# Designing a Binder Around an Aspartate Loop and a Bare Strand Edge

One aspartate gives this site its character. It sits in a loop of the target, its charge exposed, with a histidine beside it and a greasy patch a short way off. A binder here has to satisfy a charge and cover oil at the same time.

The target is D,D-heptose 1,7-bisphosphate phosphatase from Gammaproteobacteria, an enzyme that helps make a sugar of the bacterial outer membrane; the stretch used here may be one domain of it. Everything below, structures and rankings alike, comes from computation and not from an assay, so whether any of these designs really binds is unknown.

Target sequence: MAQSVPAIFLDRDGTINVDHGYVHEIDNFEFIDGVIDAMRQLKEMGFALVVVTNQSGIARGKFSEAQFETLTEWMDWSLADRGVDLDGIYYCPHHPQGTG

Starting design, a minibinder of 81 residues: LSFEENKEFHRIAYNFYKAIEKKYKKKAKKDKKYQKYLDSAREPLSLLREIAKLIEKDPKAFMEAMEKFAREHMGMVYVDR

In silico complex, binder last:
Amino acid sequence: MAQSVPAIFLDRDGTINVDHGYVHEIDNFEFIDGVIDAMRQLKEMGFALVVVTNQSGIARGKFSEAQFETLTEWMDWSLADRGVDLDGIYYCPHHPQGTG
Amino acid sequence: LSFEENKEFHRIAYNFYKAIEKKYKKKAKKDKKYQKYLDSAREPLSLLREIAKLIEKDPKAFMEAMEKFAREHMGMVYVDR
């Protein structure tokens, strides 16, 4: 049954995780723990949470789409284990100037 | 959102950006590349402190300011599920 709910759109790099630059591996993914707690509380209030992230590193050849997808599945699972069930994850692999 | 829900949201949003500020404050001391994330967290924190002043004085203005804040800084929209 469709219903209207408030949704929050969150960036990944710099917000959910520390942006070390071209983060594409689990070992380099550092959660900002207090952000995760806030996200859980928003879910408890009934908000939908959607992650939107620009991943120009794919277009620049810094890492593959498959590496991004593997990390994203791990992140999604890790957040769910902490009580944060994301309602959507969207990314843009494109870079307007496409140089890499 | 009701008045009480907006107060709860305000508290959560403040803690959200405070956590970002805290994390990047330490990192920016060691590496200036993190300074932009620290600066970008401080703007919404300043706004949330100003909005908090409205809670008792003008609850309607508080709710309007929180709705605007949510749209502009947290991408809030209403969606069908």

The aspartate is Asp19 of the target. In the starting model, two binder tyrosines reach it: Tyr24 from helix 1 and Tyr37 from helix 2. The rest of helix 1 lies over a nonpolar surface that includes the target's Leu10, Val35, Ala38 and Leu42. At the binder's far end, a short strand pairs backbone to backbone with the target strand around Val5 and Ala7. The starting design is the first baseline. Each new design is compared with the current baseline and replaces it only if it ranks higher.

## The charged rim: helix 1 and the C-terminus

Can the rim of helix 1 do without its positive charge and its aromatic ring? This design swaps lysine 23 to glutamate and tyrosine 24 to glutamine. Lys23 forms a salt bridge with the target's Glu30 and packs on Val18 and Ile32. Tyr24 packs on Gly14, Val18 and Ile32, and its side chain hydrogen-bonds to the backbone of Gly14 and Asp19.

Prediction: no real change, so the baseline stays. Glu23 now places a negative charge near Glu30, while Gln24 keeps only the bond to Gly14's backbone. Binder Tyr34 picks up a bond to Asp19's backbone, which may offset some of the loss.

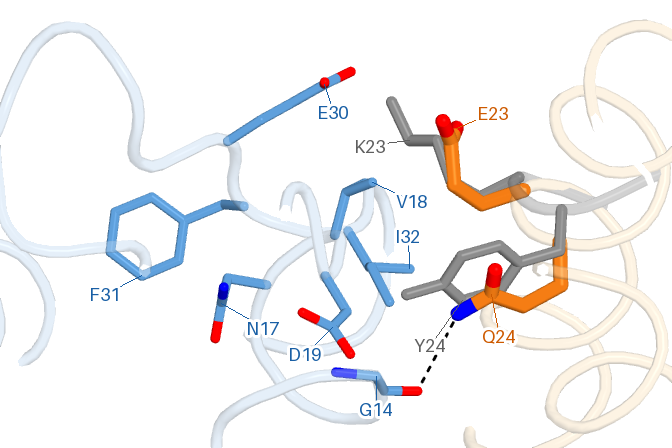
Lysine 23 to glutamate and tyrosine 24 to glutamine, with the old side chains in gray, the new ones in orange, and target residues including Gly14, Asp19, Glu30 and Ile32 in blue. In every panel, a dashed line is a polar contact in that particular model; some don't hold up in repeat predictions, and the text doesn't count them.

Does the binder's last residue need its charge? Here arginine 81 goes to histidine, alone. Arg81 packs on the target's Val5 and forms a salt bridge with Asp87.

Prediction: the design scores level with the baseline, which is kept. His81 still packs on Val5 and gains a backbone pairing with Gln3, but the salt bridge is gone. That one charge pair seems to matter little, perhaps because it sits at the edge.

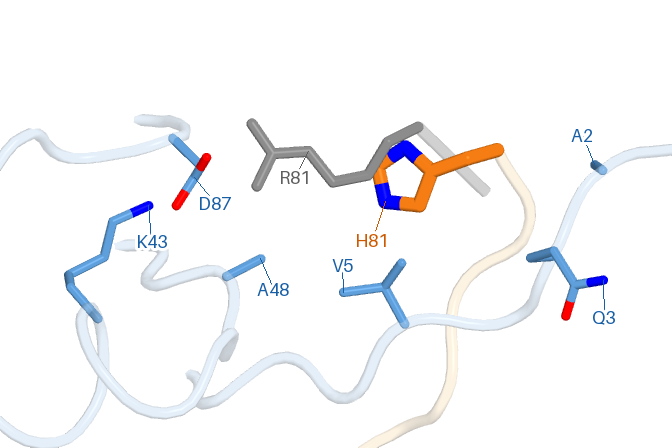
Arginine 81 to histidine, shown with target residues including Gln3, Val5 and Asp87.

## The helix 1 face and the paired strand

What does reshaping two nonpolar side chains do? Isoleucine 20 goes to leucine and valine 79 to isoleucine. Ile20, on helix 1, packs on the target's Thr15 and Val35. Val79, on the binder's strand, packs on Ala7 and pairs by backbone with Val5.

Prediction: the design comes out ahead and becomes the baseline. Leu20 adds contact with Ile32, and Ile79 adds side-chain contact with Val5 while keeping the strand pairing. Extra nonpolar contact is the likely reason, though the two swaps can't be separated.

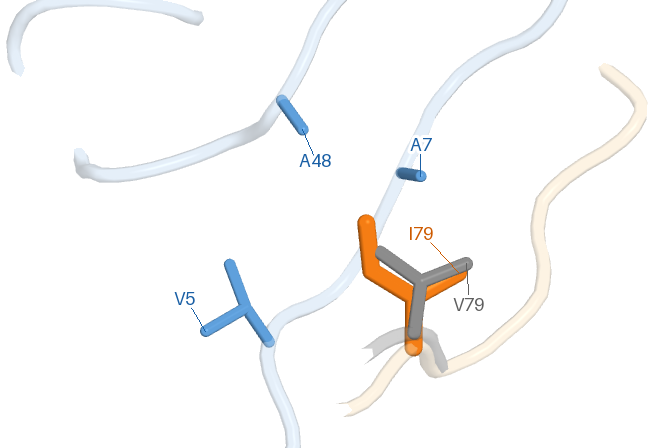
Valine 79 to isoleucine, shown with the target's Val5, Ala7 and Ala48.

Could polar or charged groups replace two aromatic anchors? This design takes phenylalanine 16 to histidine and tyrosine 37 to aspartate. Phe16 is buried against the target's Leu10, Thr15, Val35 and Ala38. Tyr37 packs on Gly14 and Asp19 and hydrogen-bonds to Asp19.

Prediction: affinity falls sharply, and the baseline stays. The model no longer settles on a dependable placement, so there are no new contacts to read. Asp37 would bring a negative charge toward Asp19, and His16 is more polar than the ring it replaces; either could contribute.

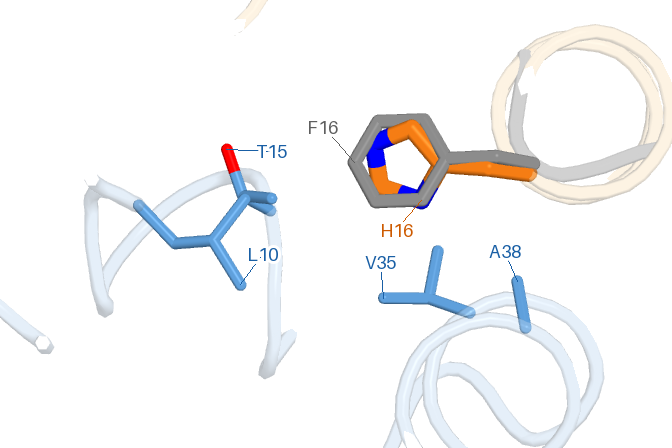
Phenylalanine 16 to histidine, laid onto the earlier design's pose, with the target's Leu10, Thr15, Val35 and Ala38.

How does the strand end respond to a new shape and a polar ring? Methionine 76 goes to leucine and isoleucine 79 to histidine. Met76 packs on the target's Pro6 and Ile8; Ile79 packs on Val5 and Ala7.

Prediction: the design ranks lower, and the baseline is unchanged. Leu76 keeps its contacts and even reaches Phe47. His79 holds the backbone pairing but loses its side-chain packing, and neighbors Tyr78 and Arg81 let go of Val5. The polar ring is the likelier weak point, though the pair was tested together.

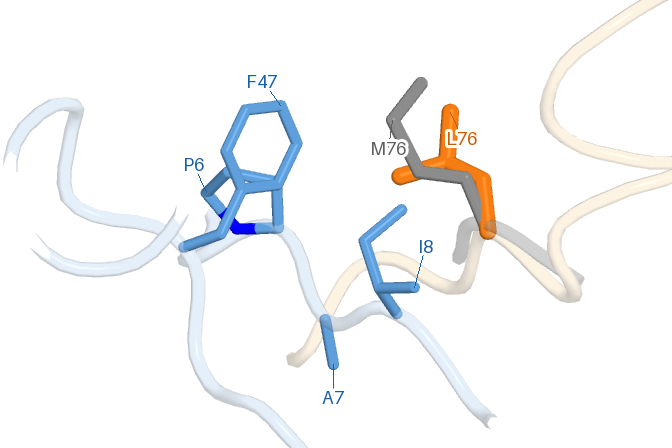
Methionine 76 to leucine, shown with the target's Pro6, Ala7, Ile8 and Phe47.

Is any nonpolar side chain enough at position 16? The next design swaps phenylalanine 16 to leucine and tyrosine 78 to valine. Phe16 has the same four target neighbors as before, and Tyr78 packs on Ser4, Val5 and Pro6.

Prediction: the modelled interface deteriorates, and the baseline holds. Leu16 keeps Val35 and Ala38 but loses Leu10 and Thr15, while Val78 touches only Ser4. Both replacements are smaller, which probably explains the lost contact; their shares of the cost are unknown.

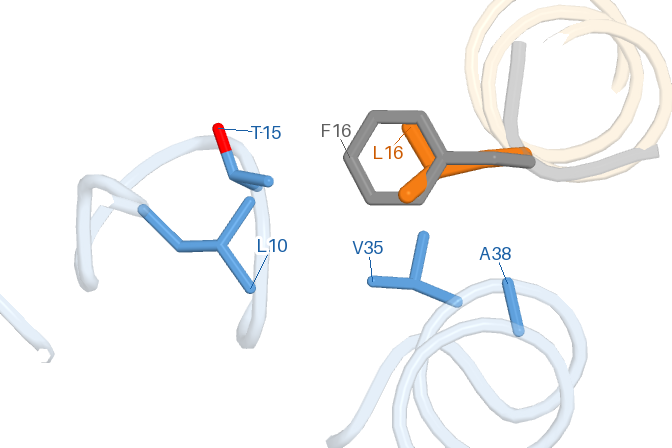
Phenylalanine 16 to leucine, shown with the target's Leu10, Thr15, Val35 and Ala38.

## The end of helix 3 and its neighbors

Does a ring suit the end of helix 3? Methionine 74 goes to phenylalanine, alongside aspartate 31 to lysine in a loop. Met74 packs on the target's Ile8 and pairs by backbone with Phe9. Asp31 has no steady contact with the target.

Prediction: the design scores above the baseline and takes its place. Phe74 keeps the pairing and reaches Leu10 as well as Ile8, so a broader nonpolar surface may be helping. Lys31 still touches nothing on the target, and the contacts can't say whether it contributes.

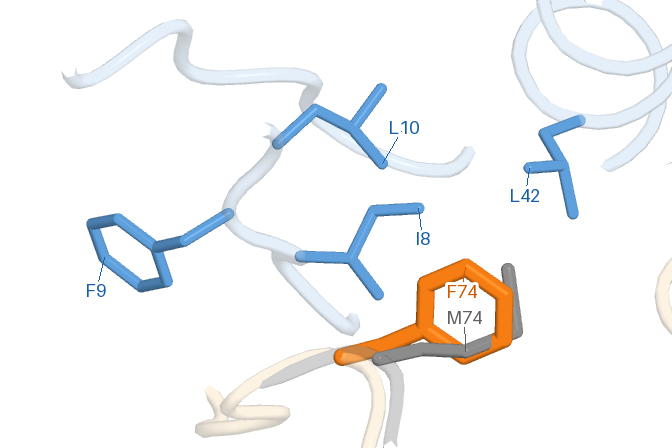
Methionine 74 to phenylalanine, shown with the target's Ile8, Phe9, Leu10 and Leu42.

Can the middle of helix 1 take a polar ring? Isoleucine 12 goes to histidine, and isoleucine 79 to leucine. Ile12 packs on the target's Ala38, Gln41, Leu42 and Met45; Ile79 packs on Val5 and Ala7.

Prediction: the design falls behind, leaving the baseline in place. His12 loses Ala38, and Leu79 loses its side-chain contact with Val5 despite being nonpolar. Both sites give up packing, so neither can be singled out.

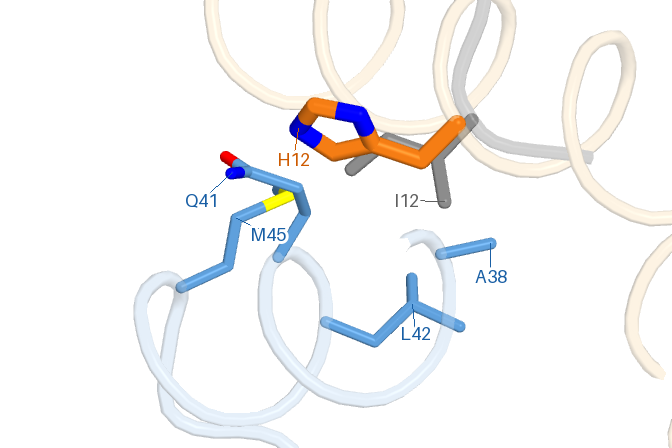
Isoleucine 12 to histidine, shown with the target's Ala38, Gln41, Leu42 and Met45.

What if an aromatic ring moves from helix 1 to helix 2? Tyrosine 24 goes to alanine and lysine 33 to tyrosine. Tyr24 now packs on the target's Gly14 and Ile32 and bonds to Gly14's backbone. Lys33 only grazes Asp19 and His20.

Prediction: a steep drop, with no trustworthy pose; the baseline stays. Alanine is too small to replace Tyr24's packing and has no side-chain group for the hydrogen bond, a plausible part of the loss. What Tyr33 adds to it is unclear.

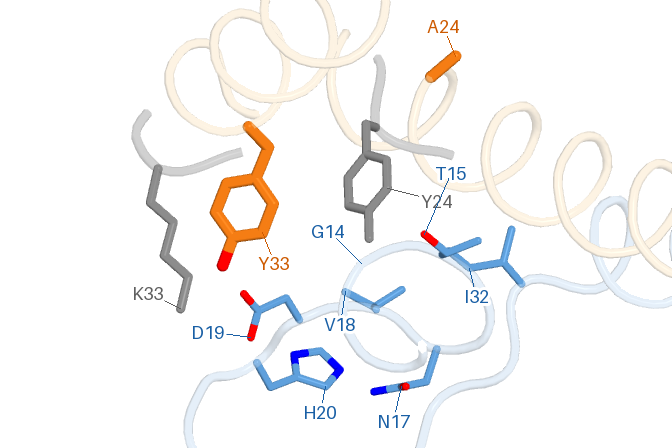
Tyrosine 24 to alanine and lysine 33 to tyrosine, laid onto the earlier design's pose, with target residues including Gly14, Asp19, His20 and Ile32.

## The aspartate loop and the N-terminus

Would a positive charge serve Asp19 better than a tyrosine? Here tyrosine 37 goes to arginine and isoleucine 79 to glutamine. Tyr37 packs on the target's Gly14 and Asp19, with a hydrogen bond to Asp19. Ile79 pairs by backbone with Val5 and packs on Val5 and Ala7.

Prediction: the design ranks far lower, and the baseline remains. Arg37 does form a salt bridge with Asp19, plus a bond to Asp13's backbone. Gln79, however, loses the strand pairing and nearly all its packing. The polar side chain on the strand may outweigh the new charge pair, but the swaps came together.

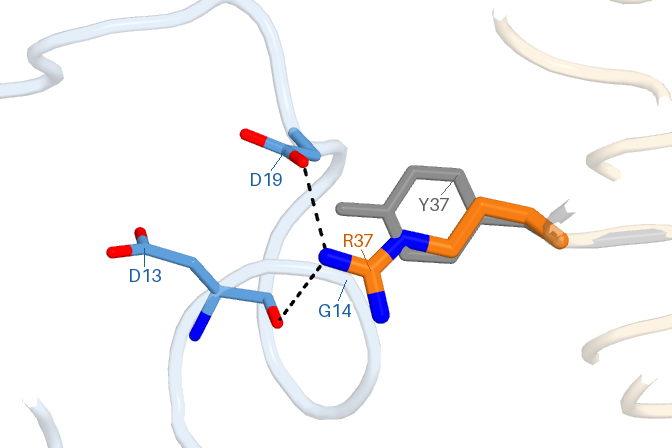
Tyrosine 37 to arginine, shown with the target's Asp13, Gly14 and Asp19.

Does the very first residue matter? Leucine 1 goes to methionine, with nothing else changed. Leu1 makes only glancing contact with the target's Pro6 and Phe47.

Prediction: affinity rises, and this design is the new baseline. Met1 packs properly on Phe47. Its long, flexible nonpolar side chain probably suits that aromatic ring, and as the only swap it earns the credit.

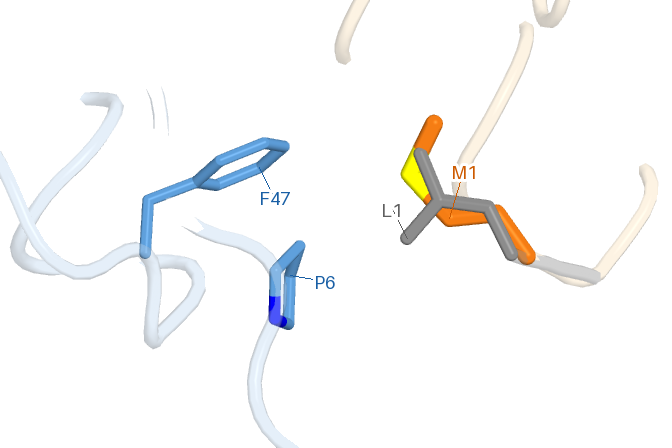
Leucine 1 to methionine, shown with the target's Pro6 and Phe47.

Can a smaller polar group stand in for Tyr37? Tyrosine 37 goes to asparagine, and glycine 75 to isoleucine. Tyr37 has its usual contacts with the target's Gly14 and Asp19, while Gly75 lightly touches Ala7 and Phe9.

Prediction: the design comes out behind, so the baseline is kept. Ile75 packs on Phe9, yet Asn37 merely brushes Gly14 and loses Asp19 altogether. The smaller side chain is a likely cause, although Ile75 isn't cleared.

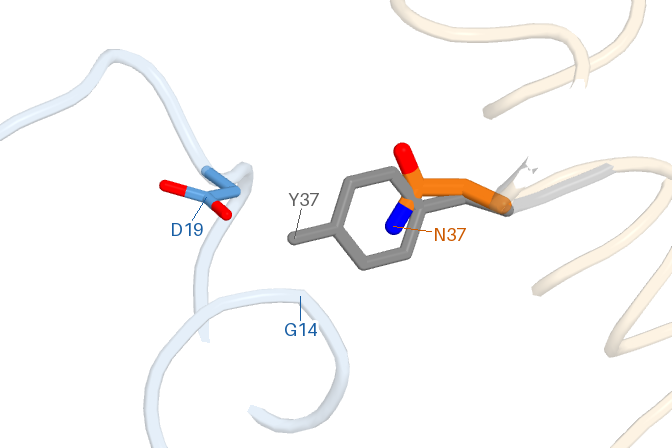
Tyrosine 37 to asparagine, shown with the target's Gly14 and Asp19.

Is arginine a better partner than lysine for Glu30? Lysine 23 goes to arginine, alone. Lys23 packs on the target's Val18 and Ile32 and forms the salt bridge with Glu30.

Prediction: a tie, and the baseline stays. Arg23 keeps all of that and adds a bond to Phe31's backbone, while binder Lys33 loses its bond to His20's backbone. The gain and loss may roughly cancel.

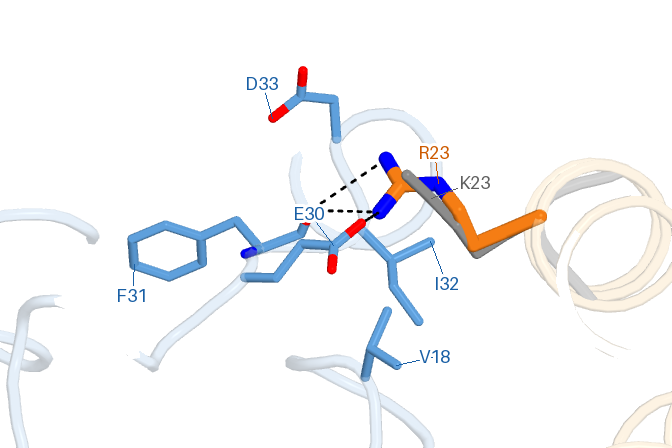
Lysine 23 to arginine, shown with target residues including Val18, Glu30, Phe31 and Ile32.

## Helix 1 and the strand end, revisited

How much bulk fits at position 12? Isoleucine 12 goes to tyrosine and tyrosine 24 to histidine. Ile12 packs on the target's Ala38, Gln41, Leu42 and Met45; Tyr24 packs on Gly14 and Ile32 and bonds to Gly14's backbone.

Prediction: the design scores far below the baseline, which stands, and the pose is lost. Tyr12 may be too large for a space that isoleucine fills, but His24 could be as much to blame.

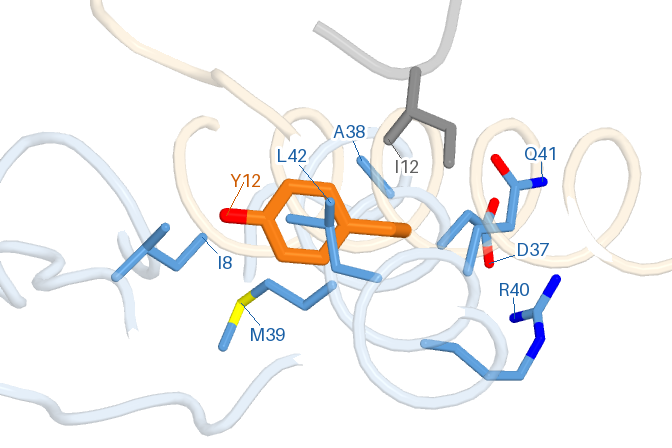
Isoleucine 12 to tyrosine, laid onto the earlier design's pose, with target residues including Ala38, Gln41 and Leu42.

Will position 24 accept a long positive charge? Tyrosine 24 goes to arginine, and phenylalanine 74 back to methionine. Tyr24 has the contacts just described, and Phe74 packs on the target's Ile8 and Leu10.

Prediction: another large fall without a reliable pose, so the baseline is unchanged. Earlier baselines carried Met74 and kept their pose, which casts more suspicion on Arg24, a charged group in place of a ring that packs on Ile32.

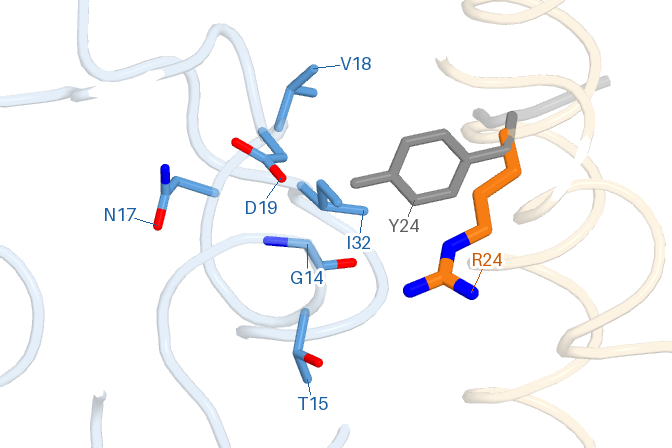
Tyrosine 24 to arginine, laid onto the earlier design's pose, with target residues including Gly14, Asp19 and Ile32.

Does Tyr37 need its hydroxyl, and Met76 its oiliness? Tyrosine 37 goes to phenylalanine and methionine 76 to arginine. Tyr37 packs on the target's Gly14 and Asp19 and bonds to Asp19. Met76 packs on Pro6, Ile8 and Phe47.

Prediction: the design ranks much lower, the model finds no dependable pose, and the baseline survives. Phe37 cannot make the side-chain hydrogen bond, and Arg76 would put a charge among nonpolar neighbors. Either could hurt.

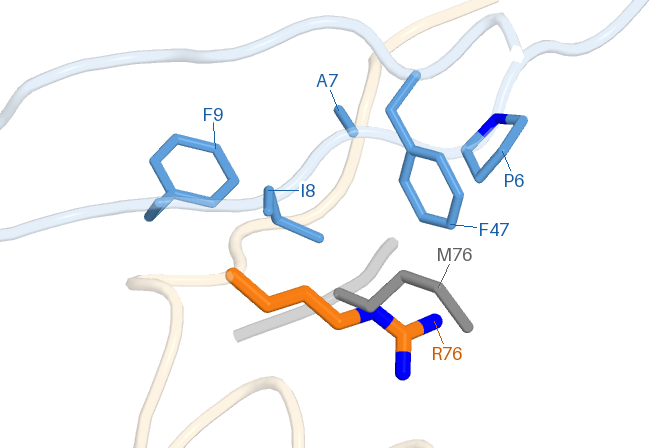
Methionine 76 to arginine, laid onto the earlier design's pose, with target residues including Pro6, Ile8 and Phe47.

## The whole interface

The best design overall is therefore the last baseline, carrying Met1, Leu20, Lys31, Phe74 and Ile79. It ranks far above the starting design in the prediction.

Final design: MSFEENKEFHRIAYNFYKALEKKYKKKAKKKKKYQKYLDSAREPLSLLREIAKLIEKDPKAFMEAMEKFAREHFGMVYIDR

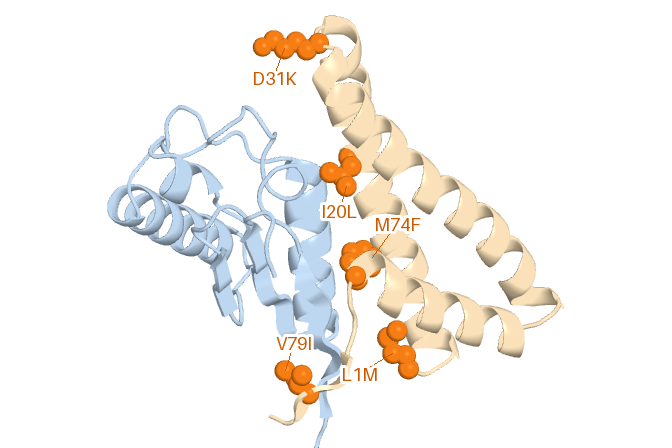
The whole final complex, with the target in pale blue, the binder in pale orange, and the side chains that differ from the start as orange spheres.

## What this target wants from a binder

The predictions favor a nonpolar face on helix 1. Phenylalanine at 16 and isoleucine at 12 cover the patch from Leu10 to Met45 of the target, and every replacement tried at either ranked lower, always with a second swap. Leucine at 20 fits the same pattern.

Facing Asp19, tyrosine at 37 is favored: it combines packing with a hydrogen bond. Aspartate, arginine, asparagine and phenylalanine all came in lower-ranked pairs. At 24, tyrosine is the safer choice, since alanine, histidine and arginine accompanied large drops, though glutamine appeared in a design that held level.

On the strand, the predictions favor isoleucine at 79, with histidine, leucine and glutamine all in lower-ranked designs. Nonpolar side chains also look right near Ile8 and Phe47: phenylalanine at 74, methionine at 76 and, most clearly because it was tested alone, methionine at 1.

The charged rim is more forgiving. Position 23 tolerated arginine, and even glutamate in a paired design, while histidine at 81 cost nothing visible. What to avoid, then, is polar or charged side chains on the nonpolar face and strand, and undersized ones where an aromatic ring fills the space.